# Nanobody design against a cancer-related nucleoside-triphosphatase homolog

Target, the cancer-related nucleoside-triphosphatase homolog from Mesangiospermae (possibly a single domain): MAAAPSRCLLVTGPPVSPPKPSSFPPTTASRPHAPGFWYPQGVGKTTLVMRVFETLKGSHPNLTIRGFYTREVRESGERVGFEVVTLDGRSGLLSSSKVSSPESVRWPTVGKYKVDVASLESLALPELQVKEETDLFIIDEVGKMELFSSAFFPAVMRVIEYNIPVLATIPIPRHGQDIPGVARLRNHPGAAVFTLNTGNRDMMRDTIYNQLNSLLQNR

Starting nanobody, numbered sequentially along the chain: QVQLQESGGGLVMTGGSLRLSCAVSGRTSSIKATAWFRQAPGKEREFVSGMLYSNGSTYSADSVKDRFTISRDKTKNTVYLQMNSLKPEDTAVYYCAASLRFISEDNLKAGGRLYWGQGTQVTVSS

In silico complex, binder last:
């Protein structure tokens, strides 16, 4: 038999960019909520993943898809952090530049953002439990902030090794190097890496959708 | 754990009708498809009729097309097989099956990765 196709699809590419200065409306408060309209405000991995999610859900309403995505939190036009959003709509803090509570003194940092590991774990880990009825996992993102959780990476690895389709995002390497957890994913024999850029977004979205759809149909 | 219990089998004359029932319990909100299979003595188990829950599509084997109808009652978590114009060659143990996973029509018909009931005997006499 031919080798089985990769079941873990890793999307990498540039981080979500700030709004372009003059060509687009401000991103401050009124983001479009409809699928397909995230493009003017972001060209990144999350937009692609959520478009694929919505298309799969529309085409196959009975799919059980679990996981989470991340999105920016902005105040008065300034990015002040990120939040974790489960696919069923629960949300909570991932990181913030505005936190000054006593418990946040010990939180790890990435740049100006303090990372609320407990909040991440309370939202993401339940969604990464392997259950027989789950057809697809979405994990946006396996990145530096999420990997401060010592429980997160083992949960991701259990999902990937369960042998059902996974769509995940990973950061691009900084200075030519992945952080160790990301490197393990990128080099995992069950993974295929898809590099997103501004010129290939639509083609990449369709390619990933078609590959996931084929994996789901051939189970 | 999903559990399936068939009932409604028995002896019937050629040309008669039976309705098989399959009571489904456990994780019923997660079921994505159901099907009926049958196995005659000394033969391999074969697909009879199935339903994909995503769009309600039903499928039947050519040998029973137009005679057998699969249906369900969502509120009772029960799957039915209405069997009309029965023939002696329909004599078999009938099994109810369910999938907790998304499954294509082809894989449902092939019997891959399903939960199975214990079966109910249908005997069609001349």
């Amino acid at each position: 038999m031919a080798a089985a196709p990769s079941r873990c699809l890793l999307v990498t590419g540039p981080p979500v960019s700030p709004p372009k200065p003059s060509s687009f409306p401000p991103t401050t408060a009124s983001r479009p909520h409809a699928p397909g309209f995230w493009y003017p405000q972001g060209v990144g991995k999350t937009t692609l993943v959520m478009r694929v999610f919505e298309t799969l859900k529309g085409s196959h309403p009975n799919l059980t898809i679990r996981g989470f995505y991340t999105r920016e939190v902005r105040e008065s036009g300034e990015r002040v952090g990120f939040e974790v959003v489960t696919l069923d709509g629960r949300s909570g803090l991932l990181s913030s530049s505005k936190v000054s509570s006593p418990e946040s003194v010990r939180w790890p940092t990435v740049g100006k953002y303090k990372v609320d590991v407990a909040s991440l774990e309370s939202l993401a880990l339940p969604e990464l439990q392997v259950k027989e009825e789950t057809d697809l996992f979405i994990i946006d993102e396996v990145g530096k902030m999420e990997l401060f959780s010592s429980a997160f990476f083992p949960a991701v690895m259990r999902v990937i090794e369960y042998n059902i389709p996974v769509l995940a995002t990973i950061p691009i390497p900084r200075h030519g190097q992945d952080i160790p957890g990301v490197a393990r994913l990128r080099n995992h024999p069950g993974a295929a890496v898809f590099t997103l850029n501004t010129g290939n977004r639509d083609m990449m979205r369709d390619t990933i959708y078609n590959q996931l759809n084929s994996l789901l149909q051939n189970r | 754990q999903v559990q399936l219990q068939e009932s409604g089998g028995g002896l019937v004359m050629t040309g008669g009708s039976l309705r098989l029932s399959c009571a489904v319990s456990g994780r019923t909100s997660s079921i994505k498809a159901t099907a009926w299979f049958r196995q005659a003595p000394g033969k391999e188990r074969e697909f009879v009729s199935g339903m994909l829950y995503s769009n309600g599509s039903t499928y039947s084997a050519d040998s029973v097309k137009d005679r057998f109808t699969i249906s369900r009652d969502k509120t009772k978590n029960t799957v039915y097989l209405q069997m009309n114009s029965l023939k002696p060659e329909d004599t078999a143990v009938y099994y109810c099956a369910a999938s907790l996973r998304f499954i294509s029509e082809d894989n449902l018909k092939a019997g891959g990765r399903l939960y199975w009931g214990q079966g109910t005997q249908v005997t069609v006499s001349s």

All structures and mutation effects described here are computed predictions, not experimental measurements.

## Trial 1: S54D

S54D is expected to help. In the binder's CDR2, Ser54 rests against target Asn62, whereas Asp54 lies against target His60 and forms a hydrogen bond with it. The carboxylate is a good acceptor for a histidine side chain, which may explain the gain. The mutation is kept.

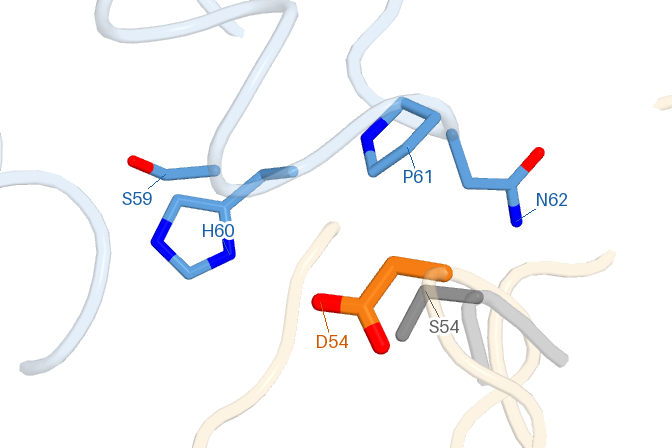
S54D beside target Ser59, His60, Pro61 and Asn62, with the old side chain gray, the new one orange and target residues blue. Each close-up shows one of several predicted models, with close polar atoms joined by dashes; the discussion ignores those that don't recur across predictions.

## Trial 2: L100I

L100I, in CDR3, is also expected to help. Binder Leu100 touches target Glu132, and isoleucine extends that contact to Glu133. Branching closer to the backbone may fit better against the nonpolar stems of these loop glutamates. Ile100 joins Asp54 in the best design so far.

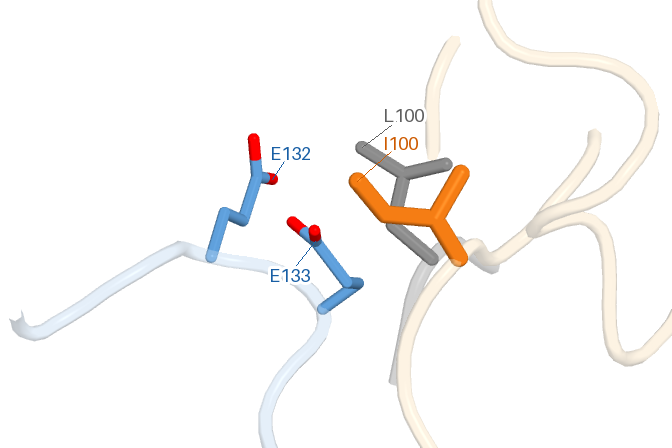
L100I with target Glu132 and Glu133.

## Trial 3: F102E + Y115R

F102E + Y115R is expected to hurt badly. Before these CDR3 mutations, binder Phe102 nestles among target His60, Leu63, Asp135, Leu216 and Gln217, while binder Tyr115 hydrogen-bonds to target Glu132. Afterward, the nanobody cannot be placed reliably. A carboxylate probably suits neither the leucines nor Asp135, but this trial cannot separate the mutations, and both are dropped.

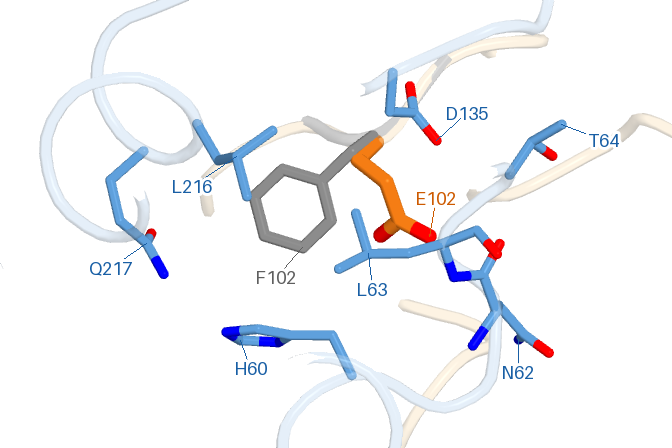
F102E laid onto the earlier design's pose, with target His60, Asn62, Leu63, Thr64, Asp135, Leu216 and Gln217.

## Trial 4: F102L

F102L alone is expected to hurt severely, so Phe102 stays. The contacts of the binder's ring give way to an uncertain binding position. Since leucine is also hydrophobic, the target's patch around Leu63 and Leu216 seems to need the size or flat shape of phenylalanine as well.

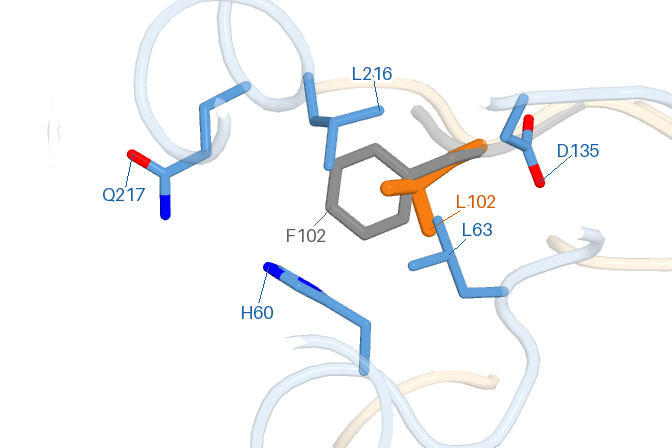
F102L with target His60, Leu63, Asp135, Leu216 and Gln217.

## Trial 5: R101M

R101M is expected to hurt a great deal and is discarded. Arg101, in the binder's CDR3, leans against target Glu132 but also sits near the like-charged target Arg219. Methionine would remove that repulsion, yet it yields no dependable model of the complex. Arginine's attraction to the nearby acidic loop may outweigh the cost.

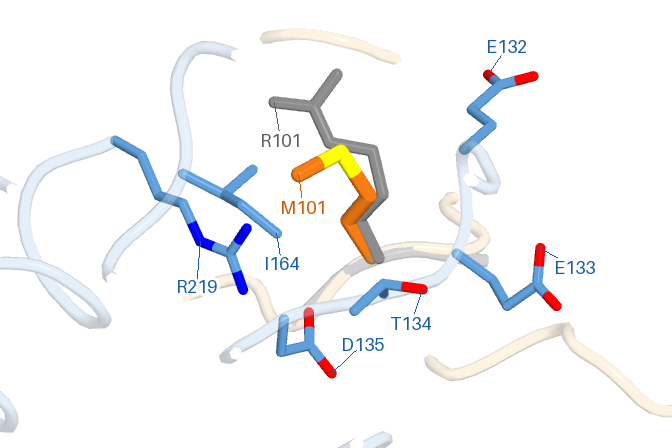
R101M with target Glu132, Glu133, Thr134, Asp135, Ile164 and Arg219.

## Trial 6: S30A

S30A is expected to make little difference. Ser30, in the binder's CDR1, rests against target Glu133, which alanine only grazes. The hydroxyl and its contact appear to contribute little. The best design so far keeps Ser30.

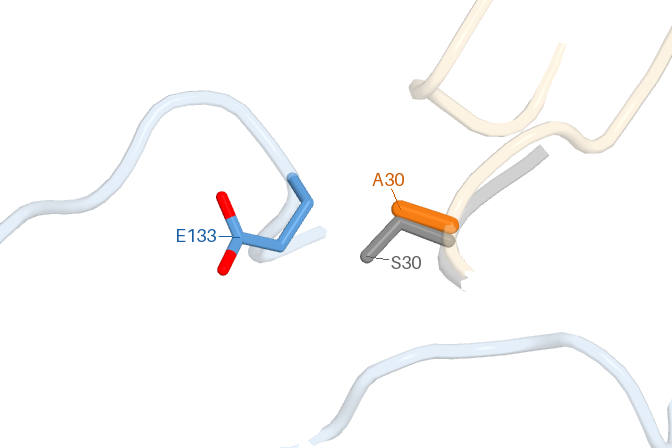
S30A with target Glu133.

## Trial 7: D54K + F102N

Together, D54K + F102N are expected to hurt greatly. Binder Asp54 hydrogen-bonds to target His60, and binder Phe102 covers the adjoining patch, but the variant has no trustworthy placement. Lysine reverses the charge and asparagine replaces the ring with a small polar group, so either could be responsible. Neither is kept.

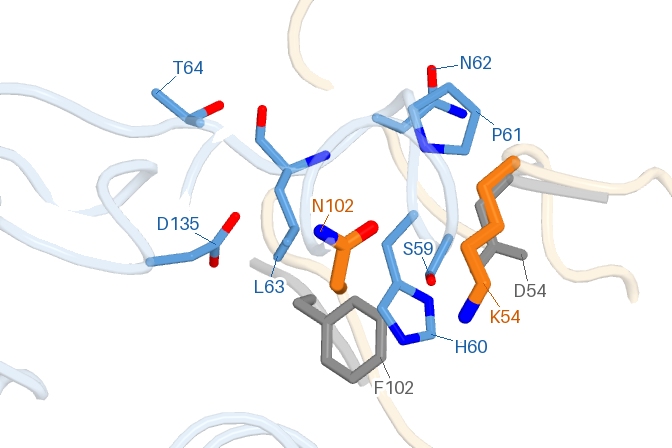
D54K + F102N laid onto the earlier design's pose, with target Ser59, His60, Pro61, Asn62, Leu63, Thr64 and Asp135.

## Trial 8: I100F + N107D

I100F + N107D is expected to hurt heavily and is set aside. In CDR3, binder Ile100 contacts target Glu132 and Glu133, and binder Asn107 hydrogen-bonds to the backbone of target Arg219. With both replaced, the predicted arrangement becomes unreliable. Phenylalanine may crowd the glutamates, or aspartate may fail because it cannot donate a hydrogen bond as asparagine can.

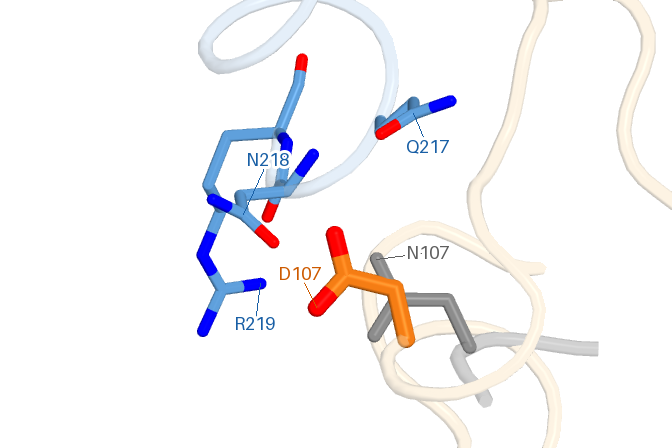
N107D with target Gln217, Asn218 and Arg219.

## Trial 9: Y115S

Y115S is expected to hurt. Binder Tyr115 both lies against target Glu132 and hydrogen-bonds to it, while serine, presumably too short, makes no lasting contact. Elsewhere, binder Tyr53 and Asp54 lose hydrogen bonds to target Asn62 and His60, respectively, and binder Arg113 approaches the like-charged target Arg219. Tyr115 is retained.

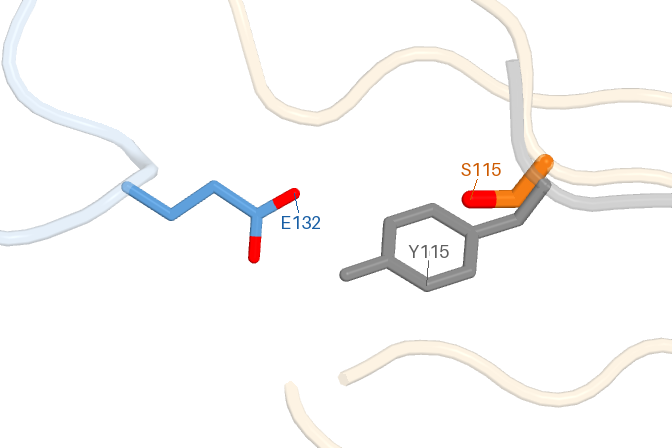
Y115S with target Glu132.

## Trial 10: S30N + D54N

The pair S30N + D54N is expected to hurt and is not carried forward. Binder Asn30 touches target Glu133 as serine does. Binder Asn54 keeps the hydrogen bond to target His60 but loses aspartate's close fit against His60 and Asn62, and the backbone hydrogen bond from binder Tyr53 to Asn62 disappears. This suggests a looser CDR2, though neither mutation is tested alone.

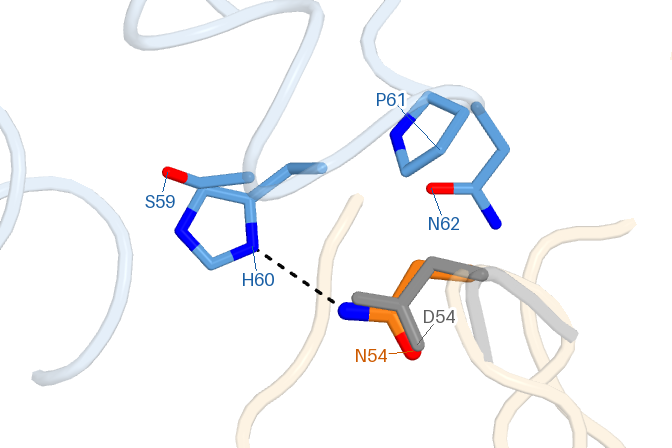
D54N with target Ser59, His60, Pro61 and Asn62.

## Trial 11: Y115Q

Y115Q is expected to hurt substantially, and tyrosine again stays. Binder Gln115 only brushes target Glu132, without tyrosine's hydrogen bond, and binder Arg113 again moves near target Arg219. A flexible polar side chain seems a poor substitute for a hydroxyl held on a rigid ring.

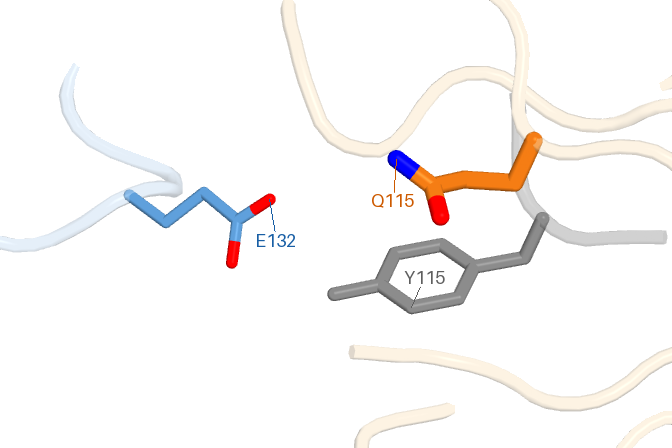
Y115Q with target Glu132.

## Trial 12: R27K + S30Y

R27K + S30Y, both in CDR1, is expected to help. Binder Arg27 forms salt bridges with target Glu132 and Glu133, and lysine keeps the one to Glu133. Binder Tyr30 preserves serine's contact with Glu133 and also reaches Thr64 on a target strand, while binder Asp54 gains contact with target Pro61. The added surface may outweigh the lost salt bridge, but the credit belongs to the pair. Both enter the best design so far.

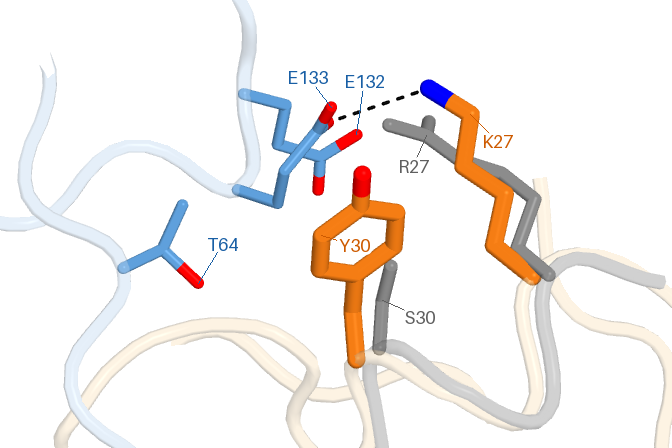
R27K + S30Y with target Thr64, Glu132 and Glu133.

## Trial 13: D54T + F102L

D54T + F102L is expected to hurt sharply. Binder Thr54 loses aspartate's hydrogen bonds to target His60 and Asn62, only skimming Pro61 and Asn62. Binder Leu102 keeps the backbone hydrogen bond to target Asp135 and still touches Leu216, but misses His60, Leu63 and Gln217. Binder Ser104 also shifts its hydrogen bonding from target Gln217 to Arg219. In light of trial 4, leucine probably accounts for at least part of the loss. Both mutations are dropped.

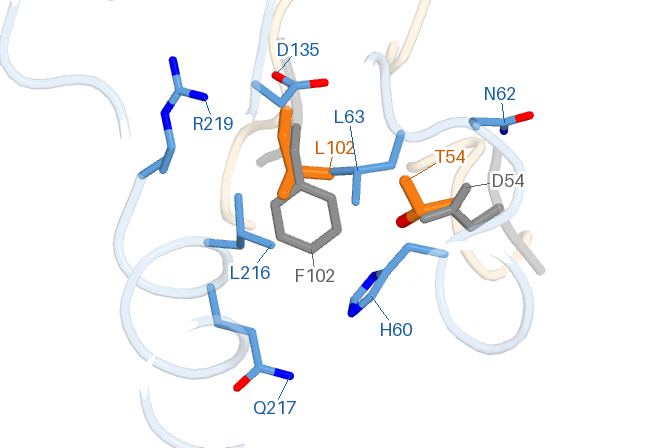
D54T + F102L with target His60, Asn62, Leu63, Asp135, Leu216, Gln217 and Arg219.

## Trial 14: Y115R

On its own, Y115R is expected to hurt. Binder Arg115 replaces tyrosine's contacts with a salt bridge to target Glu132. However, binder Lys27 loses its salt bridge to target Glu133, and binder Lys32 loses its hydrogen bond to that residue's backbone. The new charge pair may come at the expense of CDR1's fit, and it is not adopted.

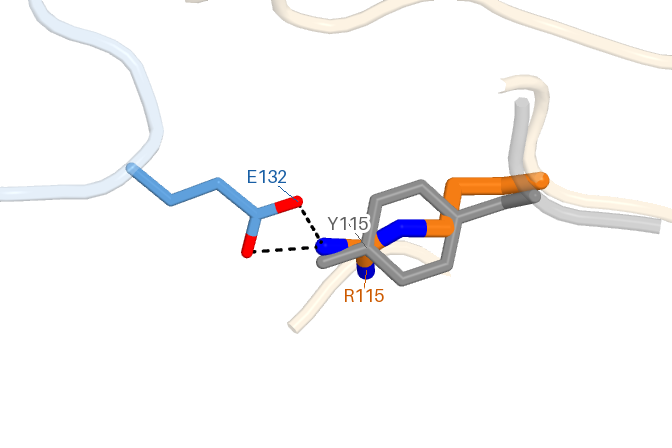
Y115R with target Glu132.

## Trial 15: Y115L

Y115L is expected to hurt markedly and is not kept. Binder Leu115 cannot hydrogen-bond to target Glu132 as tyrosine does, and it has no persistent contact with the target. Binder Lys27 also loses its salt bridge to target Glu133, and binder Tyr30 leaves target Thr64. Tyr115 may therefore help seat the other loops, although the contacts do not explain why leucine and glutamine fare worse than serine.

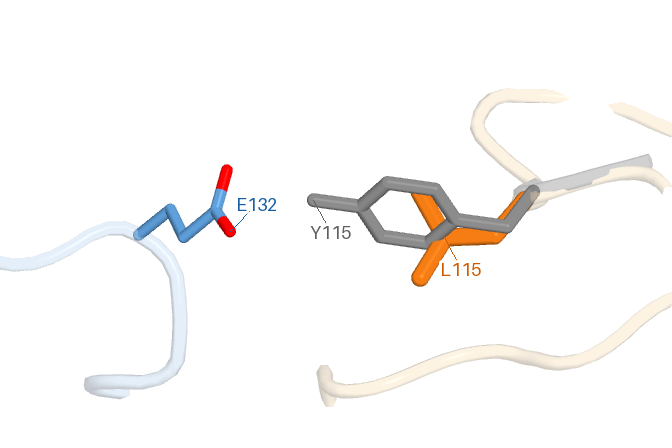
Y115L with target Glu132.

## The best design

The best design overall carries R27K + S30Y + S54D + L100I. It is predicted to be far better than the starting nanobody, with moderate confidence in the modelled interface.

Final sequence: QVQLQESGGGLVMTGGSLRLSCAVSGKTSYIKATAWFRQAPGKEREFVSGMLYDNGSTYSADSVKDRFTISRDKTKNTVYLQMNSLKPEDTAVYYCAASIRFISEDNLKAGGRLYWGQGTQVTVSS

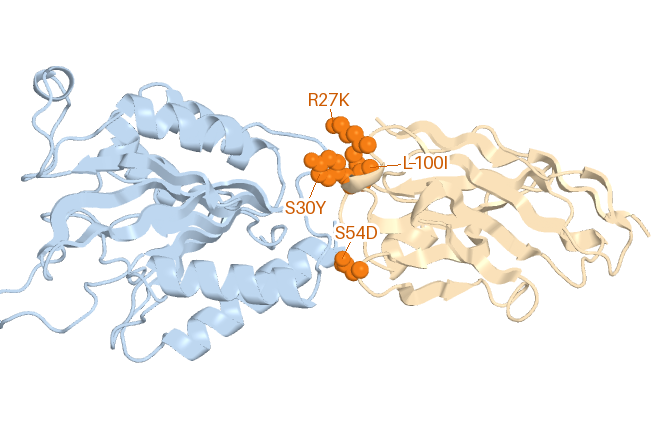
The whole final complex, with the target pale blue, the binder pale orange and the side chains that differ from the start as orange spheres.

## What this target wants from a binder

The predictions favor phenylalanine at binder position 102, spanning target His60, Leu63, Leu216 and Gln217 while its backbone hydrogen-bonds to Asp135. Beside the target's loop from His60 to Asn62, they favor a short, acidic hydrogen-bond acceptor, Asp54.

Around target Glu132 and Glu133, the preferred binder residues are the branched, nonpolar Ile100, the positive Arg101, and Tyr115 with both its ring and its hydroxyl. Positively charged Lys27 and aromatic Tyr30 are favored as a pair, extending contact to target Thr64.

Binder Lys32 makes a salt bridge with target Asp135, and binder Ser104 and Asn107 hydrogen-bond to the backbone at the target's C-terminal end. These contacts persist in the final model, but none of these residues is mutated alone.

The predictions argue against leucine at binder position 102, methionine at 101, and serine, glutamine, arginine or leucine at 115. Other replacements of Phe102 or Asp54, along with I100F + N107D, also fare poorly, but only in combination. Neither removing an apparent repulsion nor adding a salt bridge is enough to improve predicted binding if the surrounding fit suffers.